# A nanobody against a helical face of a DUF6673 protein

A lone tyrosine stands among the charged side chains on one helical face of a DUF6673 domain-containing protein. This face, rich in glutamate and with a few aliphatic residues, is the site considered here for a nanobody (VHH). Every complex described is a computed model, and every outcome is a prediction drawn from such models rather than a measurement.

Target sequence, possibly one domain of the protein: MEININGALFNLNVFEANQAQRLVESYKYVAEEAEKAQGKSLPEQINIQCEAVKVAFDSVFGEGAGTAVCGYENDLMKCVDAYTKLCEEKDRQEQMMNEKTNRLLSMYADDQEQVIEEKVTPLLSVQE

Starting nanobody: QVQLVETGGGLVQPGGSLKLSCAASGSISRFMVVGWYRQAPGKQRELVATMPSSGYTYSEDSVKGRFTISRDNAKNTVYLQMNSLKPEDTAVYYCNAKSFPDGREEYWGQGTQVTVSS

Folding the sequences together gives this model.
């Protein structure tokens, strides 16, 4: 799916295996860097977190993506905004997948609905 | 497959300096983050310094102002300049490189010993 983040266009599919893996690793990296920033001075917190967001975008979309959405400066408001938009699009695609799954389950509706839902739910629980 | 080889460790007196080198068998410009870690006897491996591809440098508080990470992409080498060495800096120092584009690719060197003692 094509998305626009701060004027830069990207293709994102959170349910394509390679990109899903890059997303999971990038979110883990951002979380690790946010934890490293705790207790540091404000300028260090800004630099650590902004650089983490830029690395995350470069990892998912390729070299230059982080600078395209965050700029060259370490502006925390701009970087957090870009990262928030990425997370919001991931959530939107997860909701679309949930809707497709529910539609598929309704095609099997009737006597087996409860059993089918339990099987499908565990299979699609990778987003956590 | 990328190999990382550290050199430059040794025995040094307190207050002395060492410069560690980490030579990569492939281009280091493809790595999203390079860094140095250390492990003292009986302790867990700990972060010392990192540099993402942007060139921003981060150093842990225990070494800030004394240790400086740098890289030379033309030589495919990462450096750690270590100044004002203290006995608590005694450890095996490991080079690390991370790439995220094909999943989690993380490479470690075999380490170089740094010993700071009188």
């Amino acid at each position: 799916m094509e998305i626009n983040i701060n004027g830069a266009l990207f293709n994102l599919n959170v349910f394509e295996a390679n990109q899903a893996q890059r997303l999971v690793e990038s979110y883990k990296y951002v979380a690790e860097e946010a934890e490293k920033a705790q207790g540091k001075s404000l300028p260090e917190q800004i630099n650590i977190q902004c650089e983490a967001v830029k690395v995350a975008f470069d990892s998912v979309f390729g070299e230059g993506a982080g600078t395209a959405v965050c700029g060259y400066e370490n502006d925390l408001m701009k970087c957090v905004d870009a990262y928030t938009k990425l997370c919001e699009e991931k959530d939107r695609q997860e909701q679309m997948m949930n809707e497709k799954t529910n539609r598929l389950l309704s095609m099997y509706a009737d006597d087996q609905e409860q059993v089918i839902e339990e099987k499908v739910t565990p299979l699609l629980s990778v987003q956590e | 497959q990328v190999q990382l080889v550290e050199t430059g460790g040794g025995l040094v007196q307190p207050g002395g300096s060492l410069k560690l080198s980490c030579a990569a068998s492939g281009s280091i410009s493809r790595f999203m983050v390079v860094g140095w870690y250390r492990q003292a006897p009986g302790k867990q491996r700990e972060l010392v310094a990192t540099m993402p591809s942007s060139g921003y440098t981060y150093s842990e508080d225990s070494v800030k102002g004394r240790f400086t990470i740098s890289r030379d992409n033309a030589k495919n080498t990462v450096y750690l300049q270590m100044n004002s060495l203290k006995p608590e800096d005694t450890a095996v120092y490991y080079c690390n490189a991370k790439s995220f584009p094909d999943g989690r690719e993380e490479y470690w060197g075999q380490g170089t010993q740094v010993t700071v003692s009188s």

Numbering is sequential along each chain and follows no antibody scheme. All mutations are in the binder, and each trial is compared with the baseline, the best design up to that point.

## The CDR2 and CDR3 loops

The starting nanobody cannot be placed reliably on the target, so its residues have no assignable contacts. The first trial applies S53K + Y56N + F100Y + G103L across CDR2 and CDR3. The variant ranks worse and is set aside. Its placement is also uncertain, leaving no contacts to explain the decline.

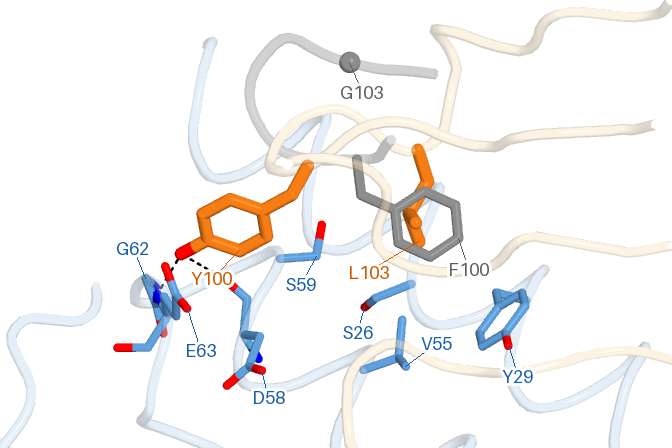
F100Y and G103L near target Y29, V55 and S59, with the old binder overlaid on the new pose; old side chains are gray, new ones orange and target residues blue. Throughout, dashed lines are the polar contacts of just the one model drawn; the discussion ignores those that don't recur across predictions.

P52Y replaces a CDR2 proline, likewise without a known partner. The modelled interaction gets much stronger, and this design becomes the baseline. The complex is now well defined, with binder Y52 hydrogen-bonding to target E33 and lying against E33, E51 and V55. Tyrosine probably suits this mixed surface because its ring covers nonpolar atoms while its hydroxyl can serve a carboxylate.

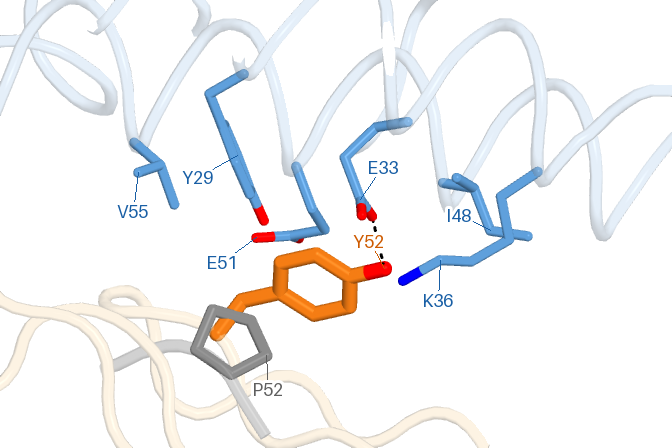
P52Y beside target E33, E51 and V55.

Y52W puts a larger aromatic in place of that tyrosine, the partner of target E33, E51 and V55. It is predicted to be strongly deleterious, and tyrosine stays. The tryptophan hydrogen-bonds to target Y29 and touches E51, but loses E33 and V55. Binder M32 gains target V55, while binder V33 leaves Y29 and V55, and binder Y56 loses its bond to N47. The bulkier ring seems to displace its neighbours.

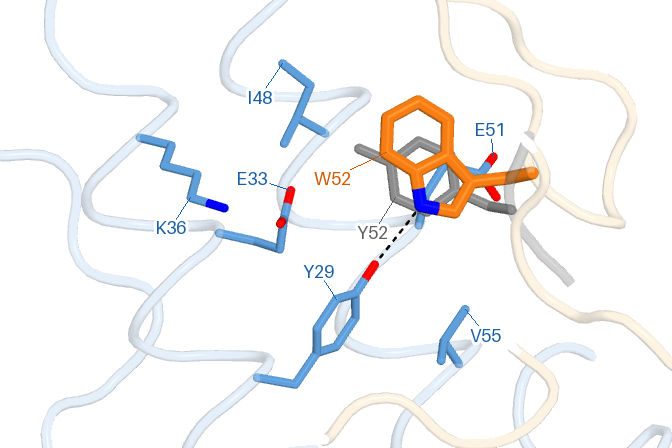
Y52W among target Y29, E33, E51 and V55.

## CDR1 and CDR3 around target Y29 and E25

In V33T + R104V, the CDR1 valine rests on target Y29 and V55, and the CDR3 arginine lies along target E25 and forms a salt bridge with E32. The pair ranks worse and is dropped. Threonine keeps both of the valine's contacts, and V104 still touches E25, but the salt bridge is gone. Either the lost charge or a hydroxyl in a nonpolar spot could be responsible.

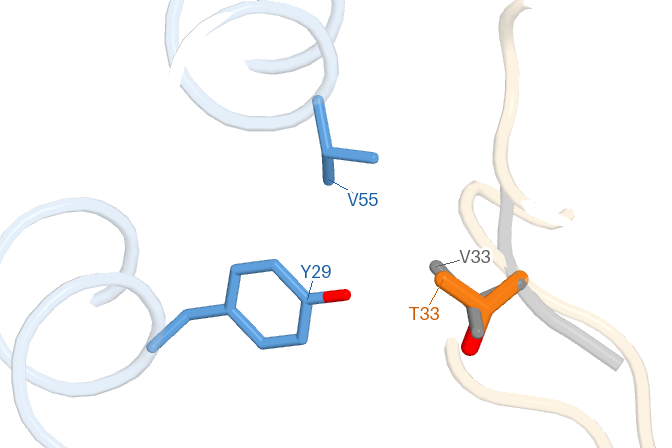
V33T against target Y29 and V55.

V33N changes only the valine that sits on target Y29 and V55. The modelled interaction gets much weaker, so valine remains. Asparagine trades that packing for a hydrogen bond to Y29. Although binder M32 picks up V55, CDR2 loses three anchors: Y52 to target V55, S53 to D58 and Y56 to N47. A nonpolar side chain here apparently helps seat the adjacent loop.

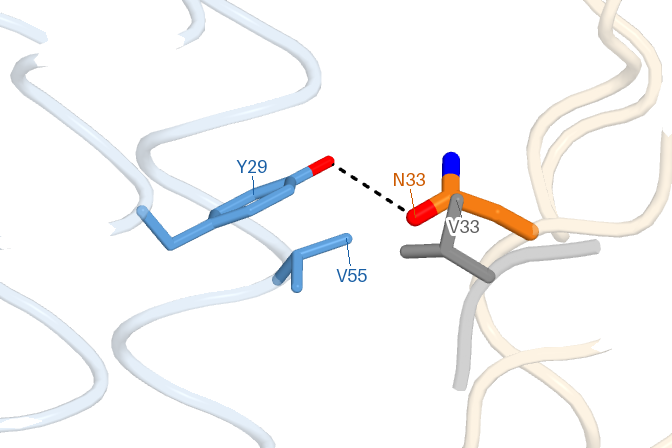
V33N beside target Y29 and V55.

P101K + D102N alters CDR3, where the proline's backbone hydrogen-bonds to target R22 and the aspartate grazes Q21. The change is predicted to be beneficial, and both mutations are carried forward. The new residues only brush R22 and Q21, so contacts do not explain the gain. A more positive loop may suit the acidic face, or removing proline may relax the backbone.

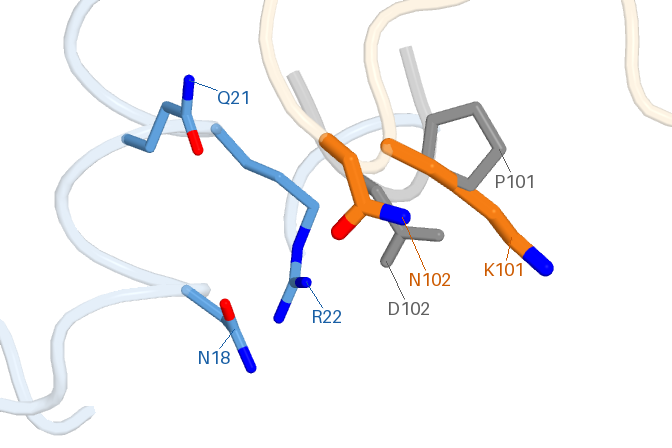
P101K and D102N near target Q21 and R22.

Next comes M32L + V33I + V34L + K101E. Binder M32 lies on target D58 and S59, V33 lies on Y29 and V55, V34 has no steady partner, and K101 skims R22. The variant ranks better and becomes the baseline. L32 now covers target V55 and S59, I33 keeps the valine's partners, L34 stays out of contact, and E101 skims Q21 and R22. Binder Y58 gains a hydrogen bond to target K40 and R104 a salt bridge to E25, while F100 leaves V55. A closer nonpolar fit around V55 is plausible, though no single mutation can be credited. With 101 now acidic, positive charge there seems unnecessary.

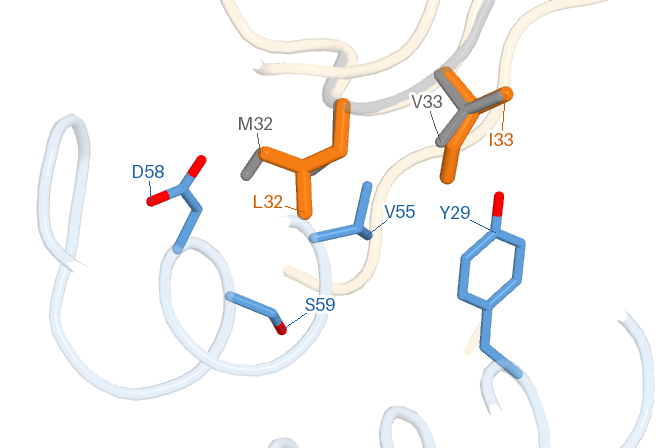
M32L and V33I around target Y29, V55, D58 and S59.

## CDR2 along target K40 to D58

S53W + S54L replaces two serines that hydrogen-bond to target D58 and E51, respectively. The combination is predicted to be strongly deleterious and is discarded. The model no longer settles on a placement, perhaps because two bulky nonpolar groups cannot serve carboxylates as small hydroxyls do.

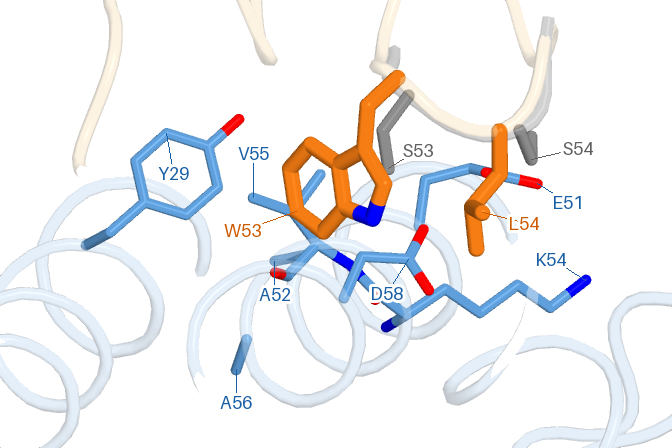
S53W and S54L near target E51, K54 and D58, with the variant overlaid on the earlier pose.

S53R changes just the serine bonded to target D58. This design ranks far worse, and serine is kept. Arginine lies against target E63 and forms no salt bridge with D58. Binder Y52 also loses its contact with target V55, Y56 its bond to N47, and Y58 its packing against K40. The position likely needs a short hydrogen-bond donor, and complementary charge does not make up for excess length.

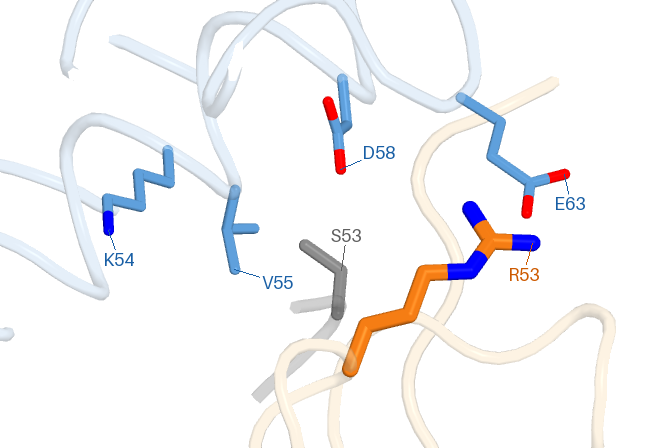
S53R near target D58 and E63.

I33V + Y58T shortens the isoleucine on target Y29 and V55 and removes a tyrosine that hydrogen-bonds to target K40 and lies across K40, E44 and I48. The result is predicted to be neutral, so the baseline stands. Valine keeps both partners, whereas threonine has no steady contact. Binder L32 gains target D58, F100 regains V55, and the E101 backbone bonds to R22. These gains may offset the loss, which suggests that binder Y58 is dispensable despite its broad contact.

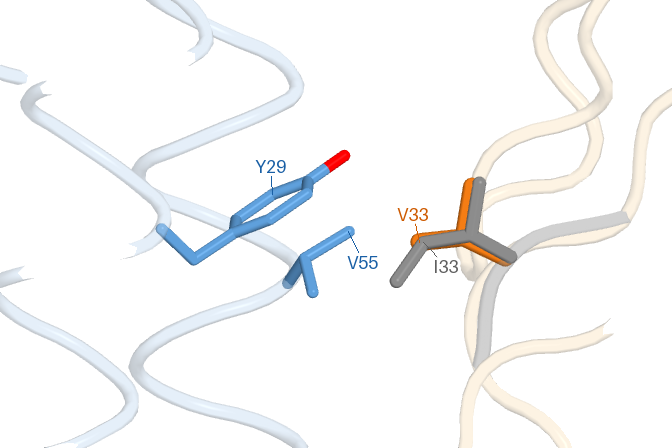
I33V against target Y29 and V55.

I33S + Y52F + S53L + Y58K changes the binder residues that meet target Y29 and V55 (position 33), E33, E51 and V55 (52), D58 (53), and K40, E44 and I48 (58). The modelled interaction gets much weaker, and none is kept. The nanobody adopts a different pose: F52 meets target A31 and E35, L53 grazes Y83, T84 and C87, K58 reaches E128, and S33 has no steady partner. Removing several anchors together probably leaves too little to hold the original site.

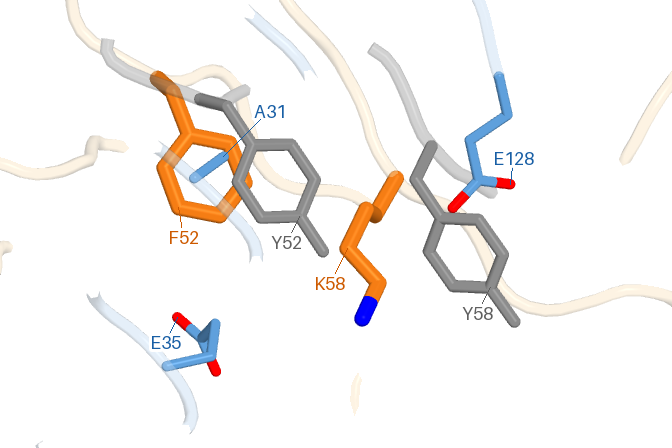
Y52F and Y58K with target A31, E35 and E128, the old binder overlaid on the new pose.

I33G + Y52F + Y58K + R104Y revisits three of those anchors and adds the arginine that forms salt bridges with target E25 and E32 and bonds to the E25 backbone. The variant ranks far worse and is dropped. No dependable placement emerges. Nonpolar packing, a hydroxyl and a charge pairing are all removed at once, so their costs cannot be separated.

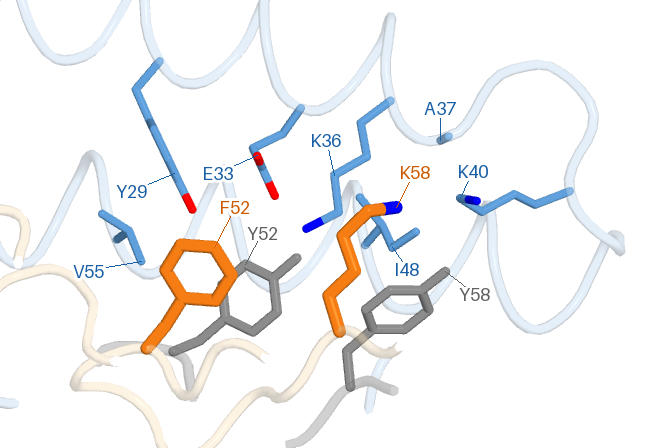
Y52F and Y58K near target E33, K40 and I48, with the variant overlaid on the earlier pose.

## The flanks of target Y29 and E51

F100M replaces the CDR3 ring that rests on target E25, Y29 and S59. The ranking is essentially unchanged, and phenylalanine stays. Methionine reaches the same three residues, suggesting that nonpolar bulk matters here more than aromaticity.

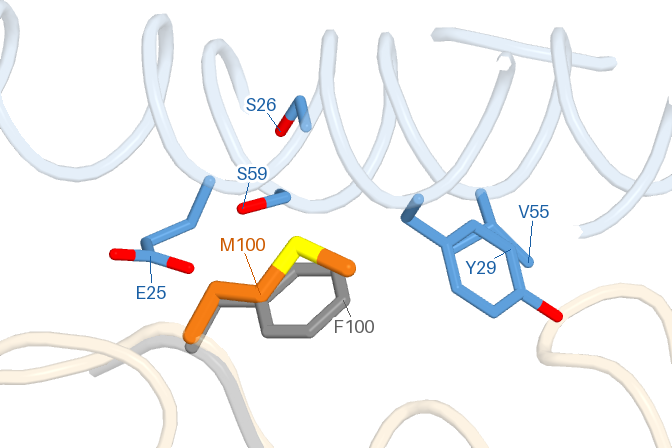
F100M against target E25, Y29 and S59.

L32F + S54I alters the leucine on target V55 and S59 and the serine bonded to target E51. The predicted effect is strongly deleterious, and the baseline holds. The complex becomes ill defined. Phenylalanine may crowd V55, and isoleucine cannot replace the serine's hydroxyl, but neither is tested alone.

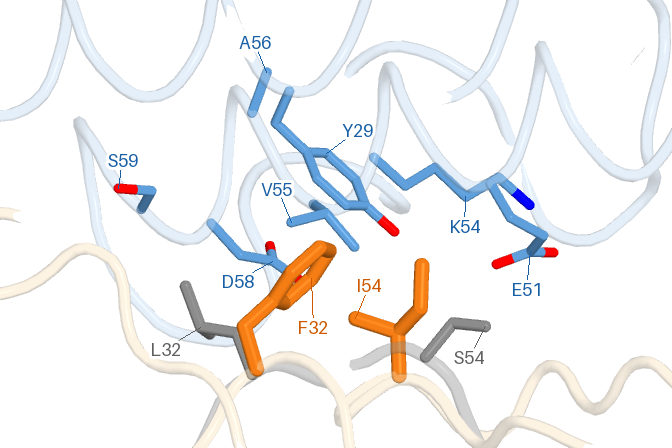
L32F and S54I near target E51, V55 and S59, with the variant overlaid on the earlier pose.

S53D + S54T + Y56L + F100W changes the serines bonded to target D58 and E51, the tyrosine that bonds to N47 and lies on N47 and E51, and the phenylalanine on E25, Y29 and S59. It ranks far worse and is not adopted. The binder's position is again unresolved. An aspartate facing target D58 could be repelled, though any of the four mutations may contribute.

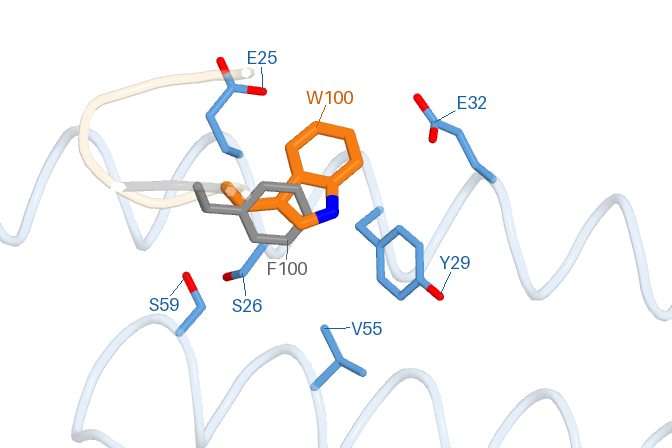
F100W near target E25, Y29 and S59, with the variant overlaid on the earlier pose.

Y56L + G103N replaces the tyrosine on target N47 and E51 and a glycine whose backbone bonds to target Q21. The modelled interaction weakens sharply, and both mutations are rejected. No reliable placement remains. Leucine cannot make the tyrosine's hydrogen bond, and the CDR3 turn may also need glycine's flexibility.

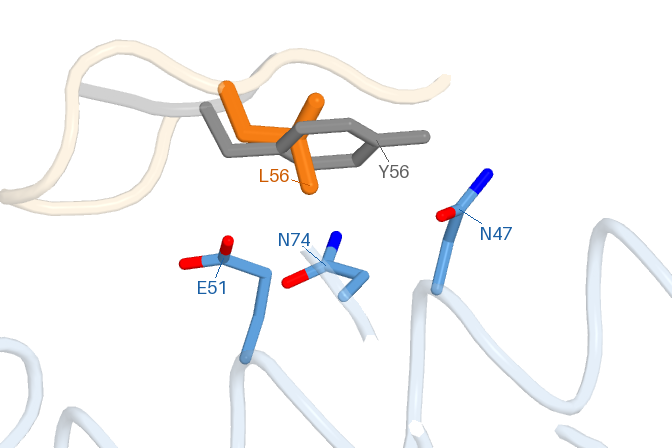
Y56L near target N47, E51 and N74.

Y52S + S53K + S54N + Y58A rewrites the CDR2 residues that hydrogen-bond to target E33, D58, E51 and K40, respectively. This is predicted to be highly deleterious, leaving the baseline in place. The binder has no trustworthy orientation, plausibly because two rings and both original serines disappear together.

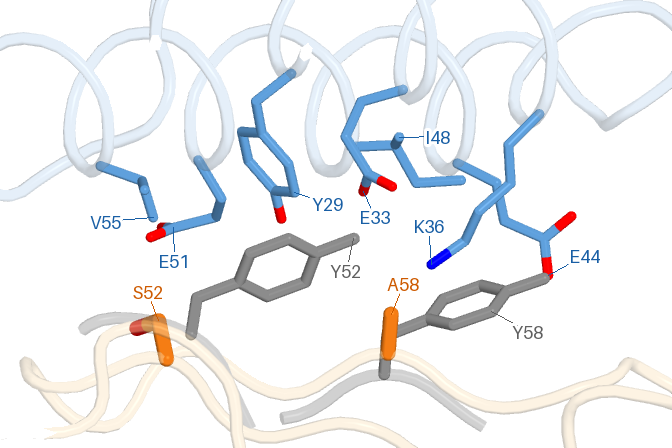
Y52S and Y58A near target E33, E44, I48 and E51, with the variant overlaid on the earlier pose.

## The interface as a whole

The best design carries M32L + V33I + V34L + P52Y + P101E + D102N. It ranks far better than the start, and its interface is predicted with confidence.

Final nanobody: QVQLVETGGGLVQPGGSLKLSCAASGSISRFLILGWYRQAPGKQRELVATMYSSGYTYSEDSVKGRFTISRDNAKNTVYLQMNSLKPEDTAVYYCNAKSFENGREEYWGQGTQVTVSS

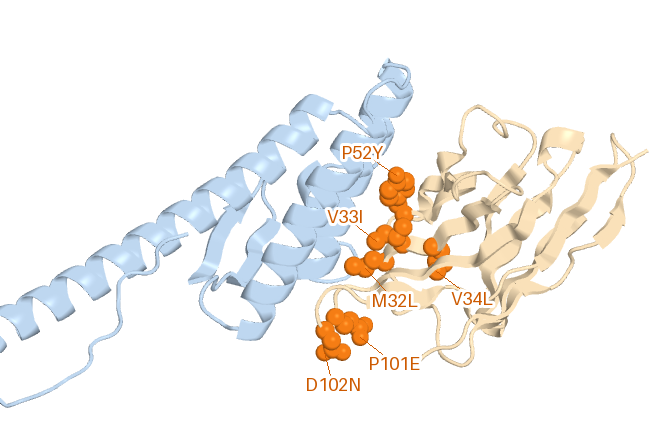
The final complex, with the target pale blue, the binder pale orange and side chains that differ from the start as orange spheres.

The predictions favor a nonpolar centre over target Y29 and V55, supplied by leucine at binder position 32, isoleucine or valine at 33, and phenylalanine or methionine at 100. Beside it they favor tyrosine at 52, bonded to target E33, and serine at 53, bonded to target D58. Single mutations support the choices at 33, 52, 53 and 100.

Evidence from combined mutations also favors keeping binder S54 for target E51, Y56 for N47, G103 for Q21, and R104 for E25 and E32. Binder Y58 appears replaceable. At the edge, framework E60 and K64 pair with target K40 and E44, while binder D61 sits near the like-charged E44; none of these three is varied.

The models argue against a polar residue at binder position 33, tryptophan at 52, long or bulky side chains at 53 and 54, and the removal of several CDR2 hydrogen bonds at once.